# A nanobody interface on a Bacillus helix-turn-helix protein

The nanobody covers a surface of a Bacillus helix-turn-helix domain-containing protein where two helices, a short loop and some neighbouring strand residues come together. One helix ends in a lysine and a threonine and leads into the loop, which carries two glutamates. The other, near the C-terminus, presents acidic side chains followed by aromatic and basic ones.

Target sequence: MYKSKDRDAIKKFLEDEILNTSQALEILGFTRQYLNQLVKTGELEPMKEMPRDRLFLKEDILDFQKHRRK

Starting nanobody sequence: QVQLVESGGGMVQPGGSLRLSCAASGFTFSSNSMHWVRRAPGKGPEWVSTIQGYEGNTYYADSVKGRFTISRDNAKNTLYLQMNSLKPEDTALYYCAKRKYRSGPPGWDGFYWGQGTQVTVSS

Co-folded model of the target and the binder:
Amino acid sequence: MYKSKDRDAIKKFLEDEILNTSQALEILGFTRQYLNQLVKTGELEPMKEMPRDRLFLKEDILDFQKHRRK
Amino acid sequence: QVQLVESGGGMVQPGGSLRLSCAASGFTFSSNSMHWVRRAPGKGPEWVSTIQGYEGNTYYADSVKGRFTISRDNAKNTLYLQMNSLKPEDTALYYCAKRKYRSGPPGWDGFYWGQGTQVTVSS
């Protein structure tokens, strides 16, 4: 958990390591519908659900992409 | 060690109701998404419903929407599925499931399963 004096570090972490839905779709090359299905079934777990978006850990997206590719 | 134990199955007539339970242990229940999956005779697994951790969103397969309700009791580490208006097509072995890893392989190989509880809907 970051303290307030670490604001620049938190901002850099969000920029480097966190993706929203659109960014995740760009990496995965999936439809929004398919990504939504993966989240619903638990095959891909977001870091945070929000009313109109999701946040994913970039590492999880890249790892999923690696396992998905045959 | 993750353990999932389903119960509450049985025989019921069409239109009837059942409530399934899943006792969970070996992990932090409240923060983990939990799932119900069913396997009808001669068929592969079919996702039924999901409830996300921290009292998050619930999701349902189209075939059960409006009839089934997923819920959880984080104090008792127990997952529930209330099944109403049951149809013969709902006959299946019902499993409680949890993702093994935060990410990793797609498909059902990436989940822990319970032993299942049988639901049979017939006249």
């Amino acid at each position: 958990m970051y303290k307030s004096k670490d604001r620049d570090a938190i901002k850099k972490f969000l920029e480097d390591e966190i993706l929203n839905t659109s960014q995740a779709l760009e990496i995965l090359g999936f439809t929004r519908q398919y990504l939504n299905q993966l989240v619903k079934t638990g095959e891909l777990e977001p870091m945070k659900e929000m009313p109109r978006d999701r946040l994913f850990l970039k590492e999880d997206i890249l790892d999923f992409q690696k396992h998905r590719r045959k | 060690q993750v353990q999932l134990v389903e119960s509450g199955g049985g025989m019921v007539q069409p239109g009837g109701s059942l409530r399934l339970s899943c006792a969970a242990s070996g992990f932090t229940f409240s923060s983990n998404s939990m799932h119900w999956v069913r396997r009808a005779p001669g068929k592969g697994p079919e996702w039924v419903s999901t409830i996300q951790g921290y009292e998050g969103n619930t999701y349902y397969a189209d075939s059960v929407k409006g009839r089934f309700t997923i819920s959880r009791d984080n104090a008792k580490n127990t997952l529930y599925l209330q099944m109403n208006s049951l149809k013969p097509e709902d006959t299946a072995l019902y499993y409680c499931a949890k993702r093994k890893y935060r990410s990793g392989p797609p498909g059902w190989d990436g989940f822990y399963w319970g032993q299942g509880t049988q639901v049979t809907v017939s006249s």

All complexes described here are computed models, and the outcomes drawn from them are predictions rather than measurements. Numbering is sequential along each chain and follows no antibody scheme.

In the starting model, the binder's framework residue Trp47 and its second complementarity-determining region (CDR2) cover target Lys40, Thr41, Glu49 and Arg54. CDR1 reaches Glu45 in the target loop, while CDR3 extends from that loop along the C-terminal helix. Each candidate is made from, and compared with, the baseline, meaning the best design up to that point.

## CDR1 and the surface around target Lys40

Ser33Lys, in CDR1, sharply decreases predicted affinity. The original serine hydrogen-bonds to target Glu45, whereas the lysine variant cannot be placed on the target with confidence. Although lysine complements glutamate in charge, its long side chain may not fit so close to the loop.

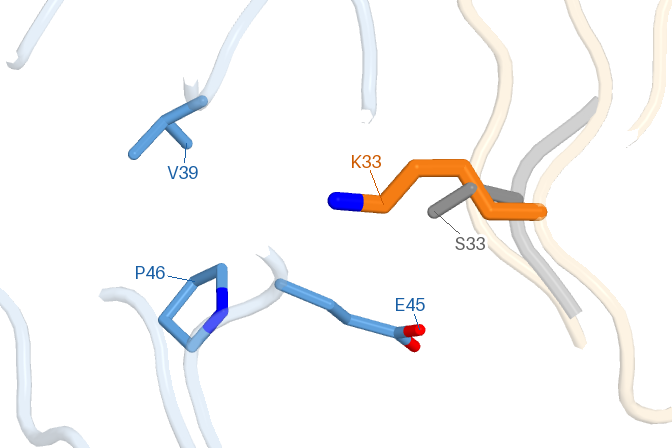
Ser33Lys beside target Val39, Glu45 and Pro46, with the old side chain in gray, the new one in orange and target residues in blue. Each close-up shows one of several predicted models, with close polar atoms joined by dashes; the description keeps to bonds found in a majority of the models.

His35Ser, also in CDR1, ranks much higher and becomes the baseline. Histidine only grazes target Lys40, Thr41 and Gly42, but serine hydrogen-bonds to the Thr41 backbone. Binder Thr50 and Arg99 gain bonds to the backbone of target Thr41 and Gly42, respectively, and binder Asn57 settles against target Glu49. Against this, binder Arg99 loses its packing with target Glu43, and binder Ser103 its bond to target Asp63. The smaller side chain plausibly lets the binder sit closer to the exposed backbone at the helix end.

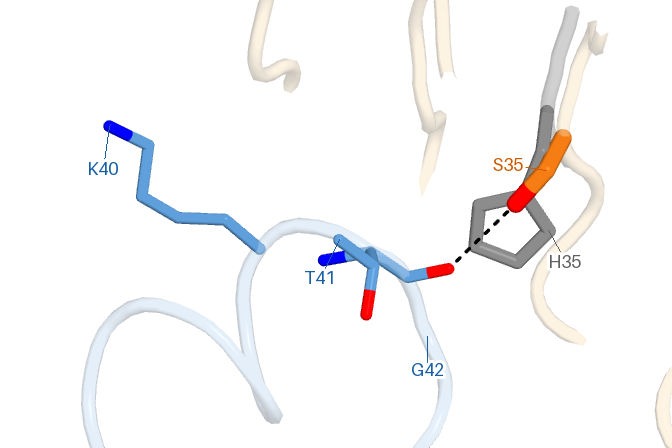
His35Ser with target Lys40, Thr41 and Gly42.

Combining Tyr59Lys in CDR2 with Trp108Asn in CDR3 is predicted to destabilize the complex severely. In the baseline, binder Tyr59 lies against target Lys40 and hydrogen-bonds to Glu49 and Arg54, while binder Trp108 just brushes target Thr41. The candidate has no reliable pose. A lysine near two basic target residues could be repelled, but the effects of the two changes cannot be separated.

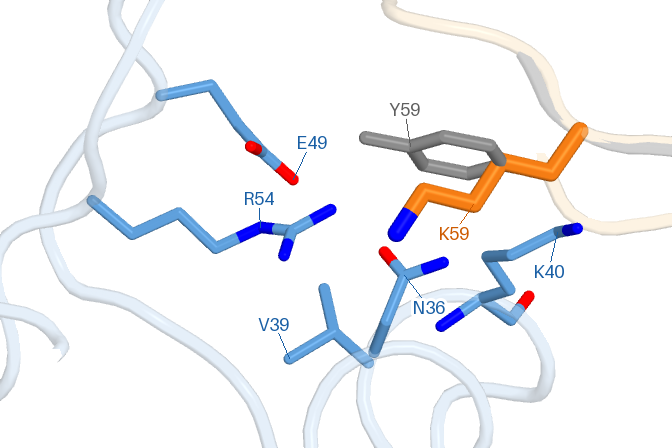
Tyr59Lys, with the variant laid onto the earlier design's pose, near target Lys40, Glu49 and Arg54.

## CDR3 and the C-terminal helix

The CDR3 candidate Arg102Leu is expected to be a far weaker binder. Arginine forms salt bridges with target Glu59 and Asp60, and with leucine the model finds no convincing arrangement of the complex. A hydrocarbon side chain offers these carboxylates neither opposite charge nor hydrogen bonds.

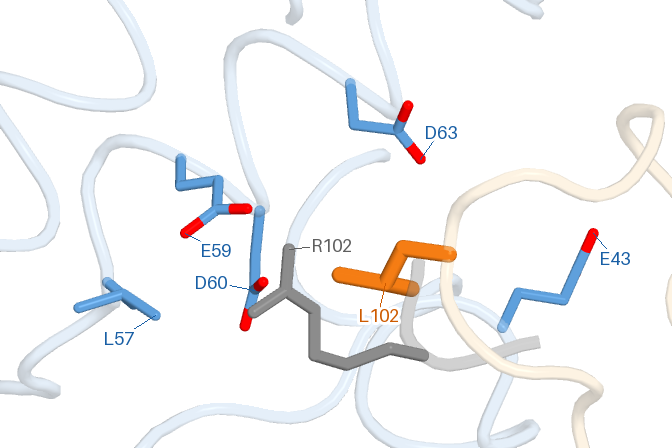
Arg102Leu with target Leu57, Glu59, Asp60 and Asp63.

Arg102Asn also ranks lower, though by less. The salt bridges give way to marginal contact with target Glu45 and Asp60. Binder Ser103 also loses a bond to the target Asp60 backbone, and binder Asn57 its packing against target Glu49. Asparagine is polar, but it apparently lacks the reach and charge that suit this acidic patch.

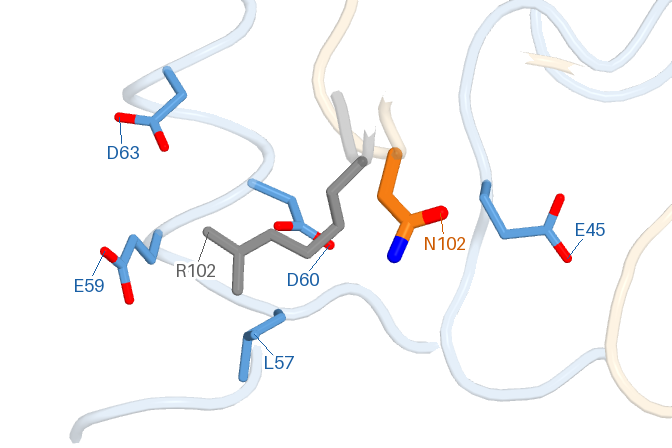
Arg102Asn with target Glu45, Glu59, Asp60 and Asp63.

With Gly53Ser in CDR2 and Ser103Gly in CDR3, predicted affinity increases, and both changes enter the baseline. Binder Gly53 scarcely reaches target Glu45, whereas serine hydrogen-bonds to it through both backbone and side chain, although binder Arg99 loses a salt bridge to the same glutamate. At binder position 103, glycine gives up serine's contacts with target Asp60, gains a backbone-to-backbone bond with Phe64 and keeps a backbone bond to His67. The benefit could come from the added hydroxyl, the more flexible CDR3 backbone, or both.

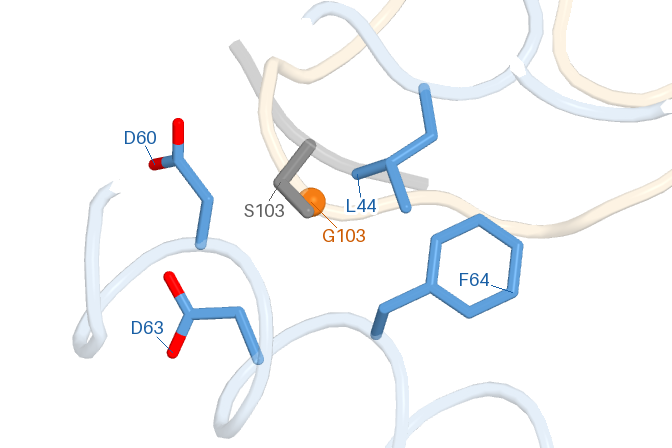
Ser103Gly with target Leu44, Asp60, Asp63 and Phe64.

Arg102Asn, repeated on this new baseline, is again expected to hurt. This time asparagine hydrogen-bonds to target Asp60 and rests against it, and binder Pro106 gains contact with target His67. The salt bridges to target Glu59 and Asp60 are still lost, which suggests that a neutral hydrogen bond is an incomplete substitute for charge pairing.

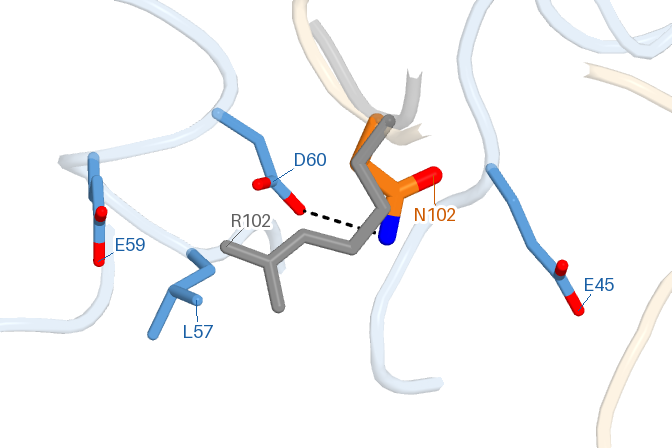
Arg102Asn with target Glu45, Leu57, Glu59 and Asp60.

A candidate carrying Tyr59Glu in CDR2 and Gly103Met in CDR3 ranks far lower. No dependable pose emerges to preserve the tyrosine's contacts with target Lys40, Glu49 and Arg54, or the glycine's bonds to target Phe64 and His67. Glutamate removes an aromatic ring and brings negative charge near target Glu49, while methionine adds bulk where the backbones meet. Either could be responsible.

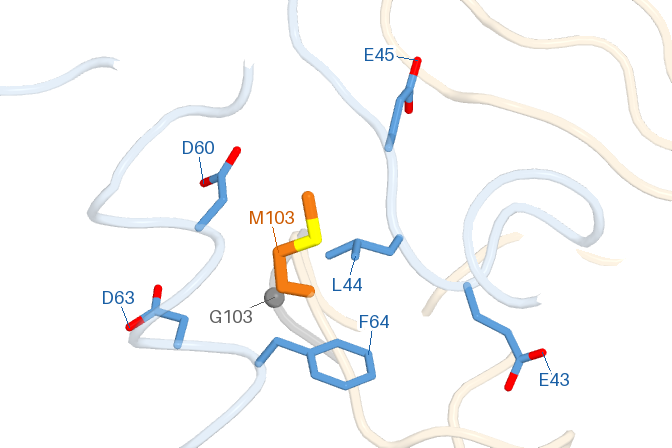
Gly103Met with target Leu44, Asp60, Asp63 and Phe64.

Gly104Arg, the next position along CDR3, greatly decreases predicted affinity. Glycine makes only glancing contact with target Phe64 and His67. Arginine packs against His67, and binder Pro105 and Pro106 gain contacts with target Arg68 and Glu43, respectively, but binder Gly103 loses its backbone bond to His67. The glycine may matter mainly for the loop shape it permits.

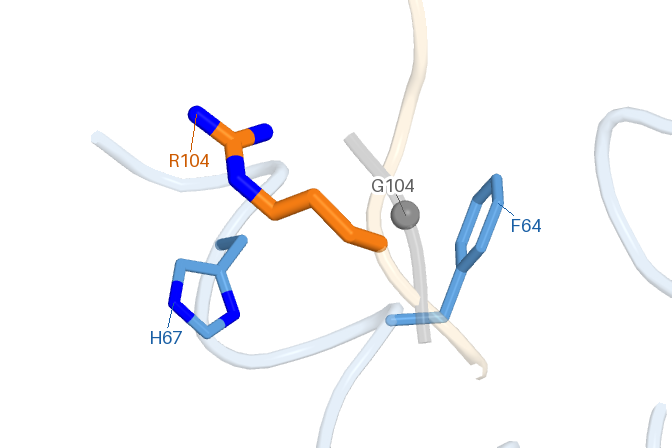
Gly104Arg with target Phe64 and His67.

Pro106Arg, also in CDR3, is predicted to destabilize the complex strongly. Proline rests on target Phe64. Arginine keeps that contact, packs against and hydrogen-bonds to target Tyr34, and forms a salt bridge with target Glu43. These gains do not explain the outcome, and the cost may instead lie in losing proline's restraint on the backbone.

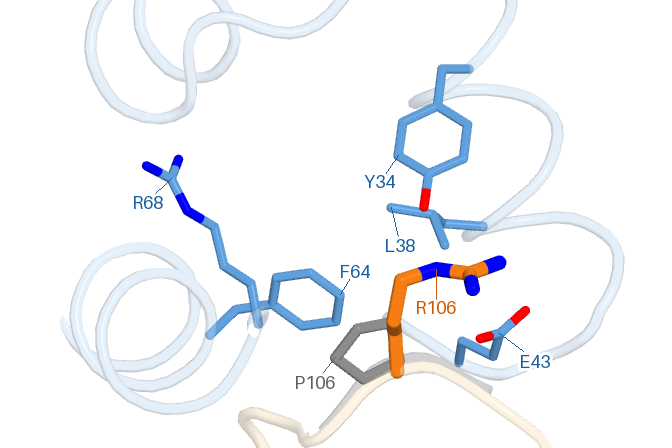
Pro106Arg with target Tyr34, Glu43, Phe64 and Arg68.

The adjacent change Gly107Pro is expected to hurt considerably. The glycine backbone hydrogen-bonds to target Glu43, which proline hardly contacts, and new packing between binder Tyr101 and target His67 does not compensate. Proline has no amide hydrogen to donate and restricts backbone angles, so it probably cannot reproduce the glycine's interaction.

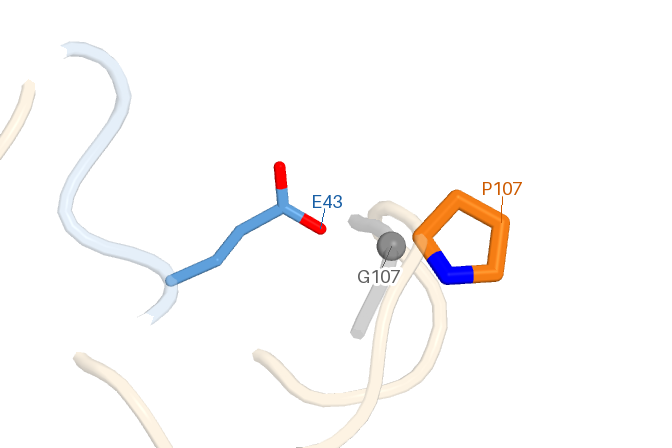
Gly107Pro with target Glu43.

## CDR1 and CDR3 around the target loop

Ser33Gly, in CDR1, is predicted to stabilize the complex and is carried forward. In the baseline it replaces, binder Ser33 no longer makes its original hydrogen bond and only skims target Gly42 and Glu45. Glycine bonds to Glu45 through its backbone. Together with the lysine result, this suggests that the position favors close approach of the main chain over a side chain reaching for the glutamate.

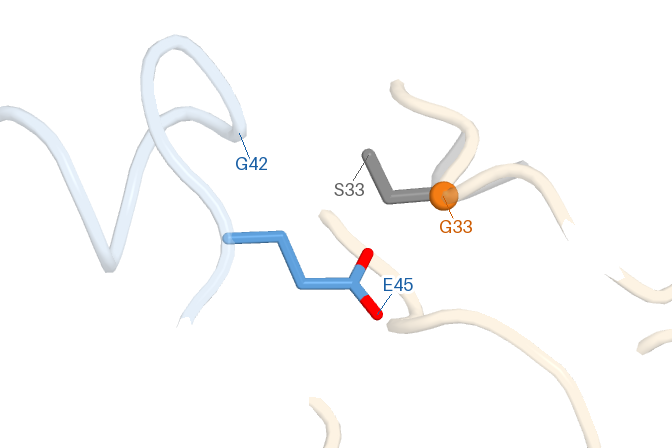
Ser33Gly with target Gly42 and Glu45.

Making Gly103Lys and Gly107Arg together in CDR3 yields a much weaker predicted binder. Lys103 has no persistent target contact, so the glycine's bonds to target Phe64 and His67 disappear. Arg107 exchanges a backbone bond to target Glu43 for a salt bridge, and binder Lys65 is no longer close to the like-charged target Lys40. These apparent electrostatic gains seem unable to offset the loss of the glycines, though neither change is tested alone.

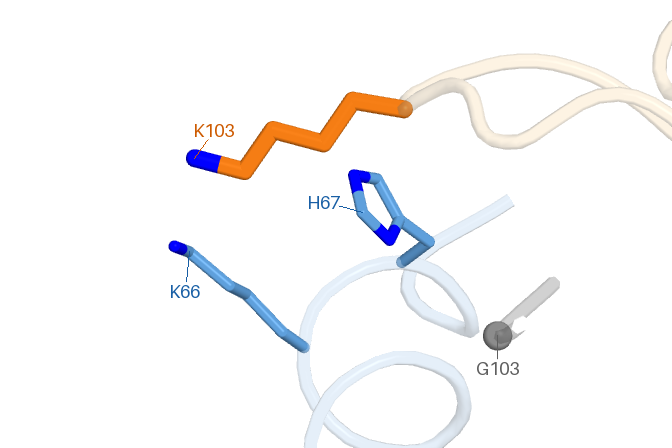
Gly103Lys, with the old binder laid onto the new pose, near target Lys66 and His67.

Pro105Gly, in CDR3, leaves predicted affinity essentially unchanged, and the baseline keeps proline. Packing against target His67 is replaced by a backbone-to-backbone bond with target Glu43. Binder Gln52 gains contact with target Pro46, binder Arg99 packs against target Gly42 and pairs with Glu45, and the two like-charged lysines separate. Meanwhile, binder Arg102 loses packing with target Asp60, and binder Gly103 its bond to target Phe64. The gains and losses appear to cancel.

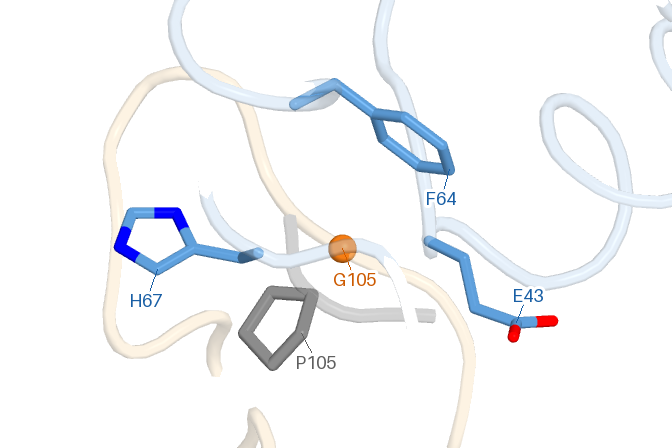
Pro105Gly with target Glu43, Phe64 and His67.

Ser35His, which restores the starting CDR1 residue, ranks lower. Histidine leans on target Gly42 but lacks serine's bond to the Thr41 backbone, and binder Thr50 and Trp108 both stop packing against that threonine. Binder Lys65 again moves clear of target Lys40, without rescuing the candidate. The reversal supports the idea that a small polar residue here lets its neighbours close around the helix end.

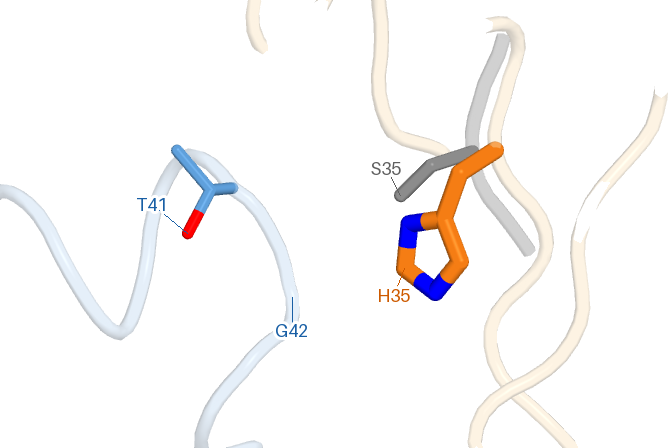
Ser35His with target Thr41 and Gly42.

## The CDR2 face and the CDR3 tip

Predicted affinity decreases steeply with Thr50Asp in CDR2. Threonine hydrogen-bonds to the backbone of target Lys40 and Thr41 and packs against Thr41, while the aspartate variant has no well-defined placement. The end of this helix is likely to expose carbonyl oxygens, which a hydroxyl can donate to but a negatively charged carboxylate would repel.

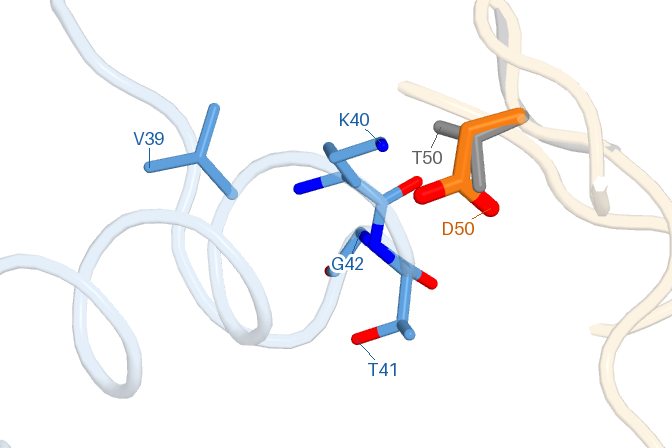
Thr50Asp, with the variant laid onto the earlier design's pose, near target Val39, Lys40, Thr41 and Gly42.

Gln52Trp, also in CDR2, ranks far below the baseline. Glutamine lies against target Glu45 and Glu49 and hydrogen-bonds to the latter. Tryptophan instead bonds to the target Val39 backbone and spreads over Val39, Gly42, Leu44, Glu45 and Pro46. Its neighbours adjust: binder Thr50 gains a bond to the target Gly42 backbone, binder Asn57 bonds to target Glu49, and binder Trp108 loses its packing with target Thr41. The broader contact does not account for the result, although fitting such a large ring may strain the interface.

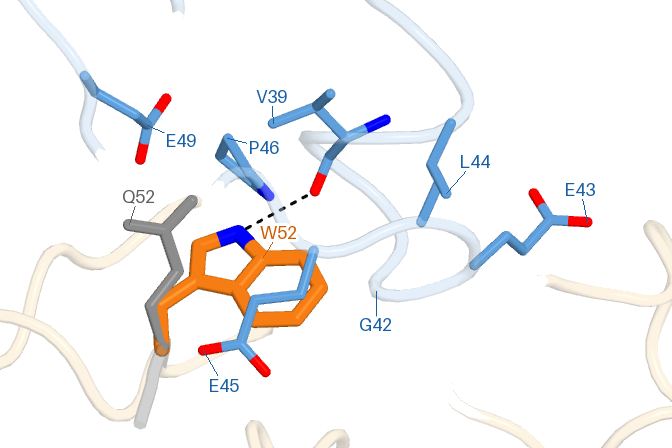
Gln52Trp with target Val39, Gly42, Leu44, Glu45, Pro46 and Glu49.

In CDR3, Pro106Tyr is expected to weaken binding. Both residues pack against target Phe64 and Arg68, but binder Trp108 loses its contact with target Thr41 in the variant. Since tyrosine and arginine each retain contact with Phe64 and still rank lower, proline's compact, rigid ring is probably what suits this position.

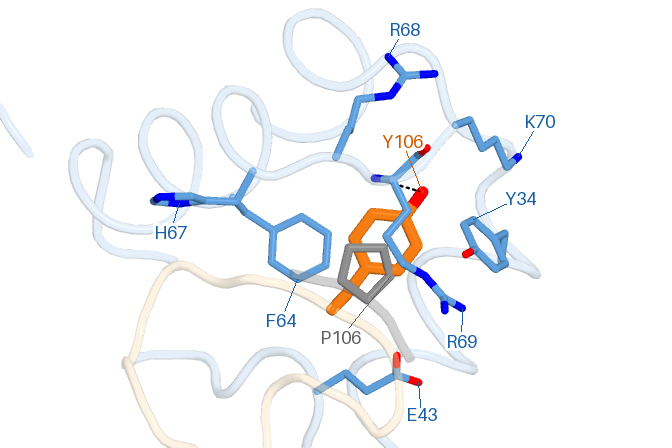
Pro106Tyr with target Tyr34, Glu43, Phe64, His67 and Arg68.

Gln52Arg, in CDR2, is predicted to destabilize the complex substantially. In place of glutamine's hydrogen bond to target Glu49, arginine forms salt bridges with Glu45 and Glu49 and bonds to the Pro46 backbone. Binder Asn57 trades packing for a hydrogen bond at target Glu49, and binder Tyr59 loses its bond to target Arg54. As with tryptophan, a larger residue may disturb the surrounding CDR2 arrangement, but the contacts alone do not explain so large a decrease.

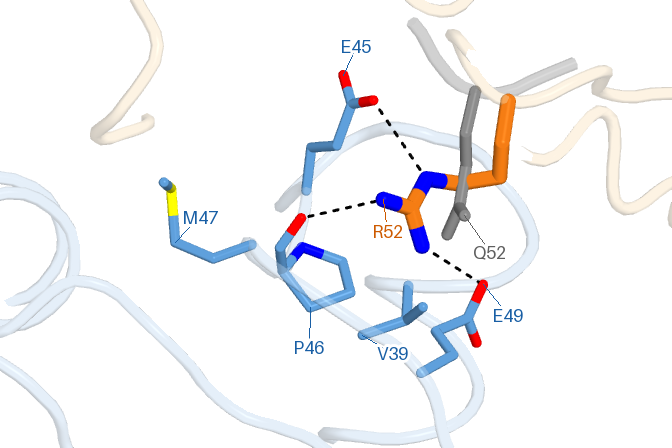
Gln52Arg with target Val39, Glu45, Pro46 and Glu49.

## The interface as a whole

The best design carries Ser33Gly, His35Ser, Gly53Ser and Ser103Gly. It ranks far higher than the starting nanobody, and its interface is modelled with confidence.

Final nanobody sequence: QVQLVESGGGMVQPGGSLRLSCAASGFTFSSNGMSWVRRAPGKGPEWVSTIQSYEGNTYYADSVKGRFTISRDNAKNTLYLQMNSLKPEDTALYYCAKRKYRGGPPGWDGFYWGQGTQVTVSS

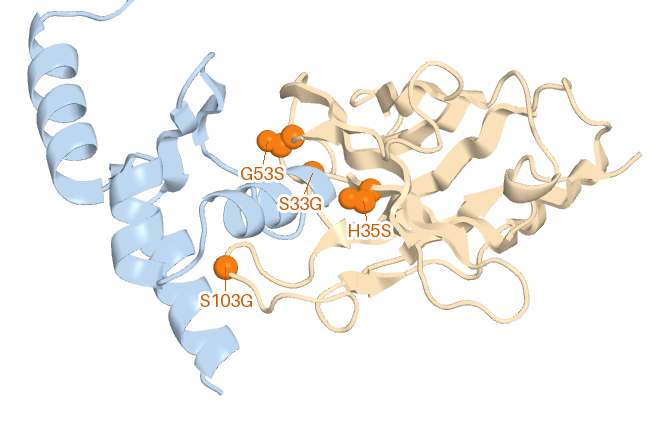
The whole final complex, with the target in pale blue, the binder in pale orange and the side chains that differ from the start as orange spheres.

At the helix end and loop spanning target Lys40 to Glu45, the predictions favor small residues that hydrogen-bond at close range. Binder Ser35 and Thr50 offer hydroxyls to the target backbone, while binder Gly33 and Ser53 engage target Glu45. The binder's aromatic residues Trp47, Trp108 and Phe111 pack around this region. Beside it, the models prefer a moderately sized neutral amide at binder position 52 and a tyrosine at binder position 59 spanning target Lys40, Glu49 and Arg54. The evidence for binder positions 53, 59, 103 and 108 comes only from paired changes.

Along the C-terminal helix, the predictions favor a long, positively charged binder Arg102 facing target Glu59 and Asp60, followed by a compact loop with glycines at 103, 104 and 107 and proline at 106. Binder position 105 accepts either proline or glycine. They disfavor bulk at binder positions 33, 35 and 52, an acidic residue at 50, loss of the charge at 102, and large or rigid replacements for those CDR3 glycines. Although much of this target surface is acidic, every candidate that introduces a lysine or arginine ranks far lower, even when a new salt bridge forms, so the predictions favor a close backbone fit over added positive charge.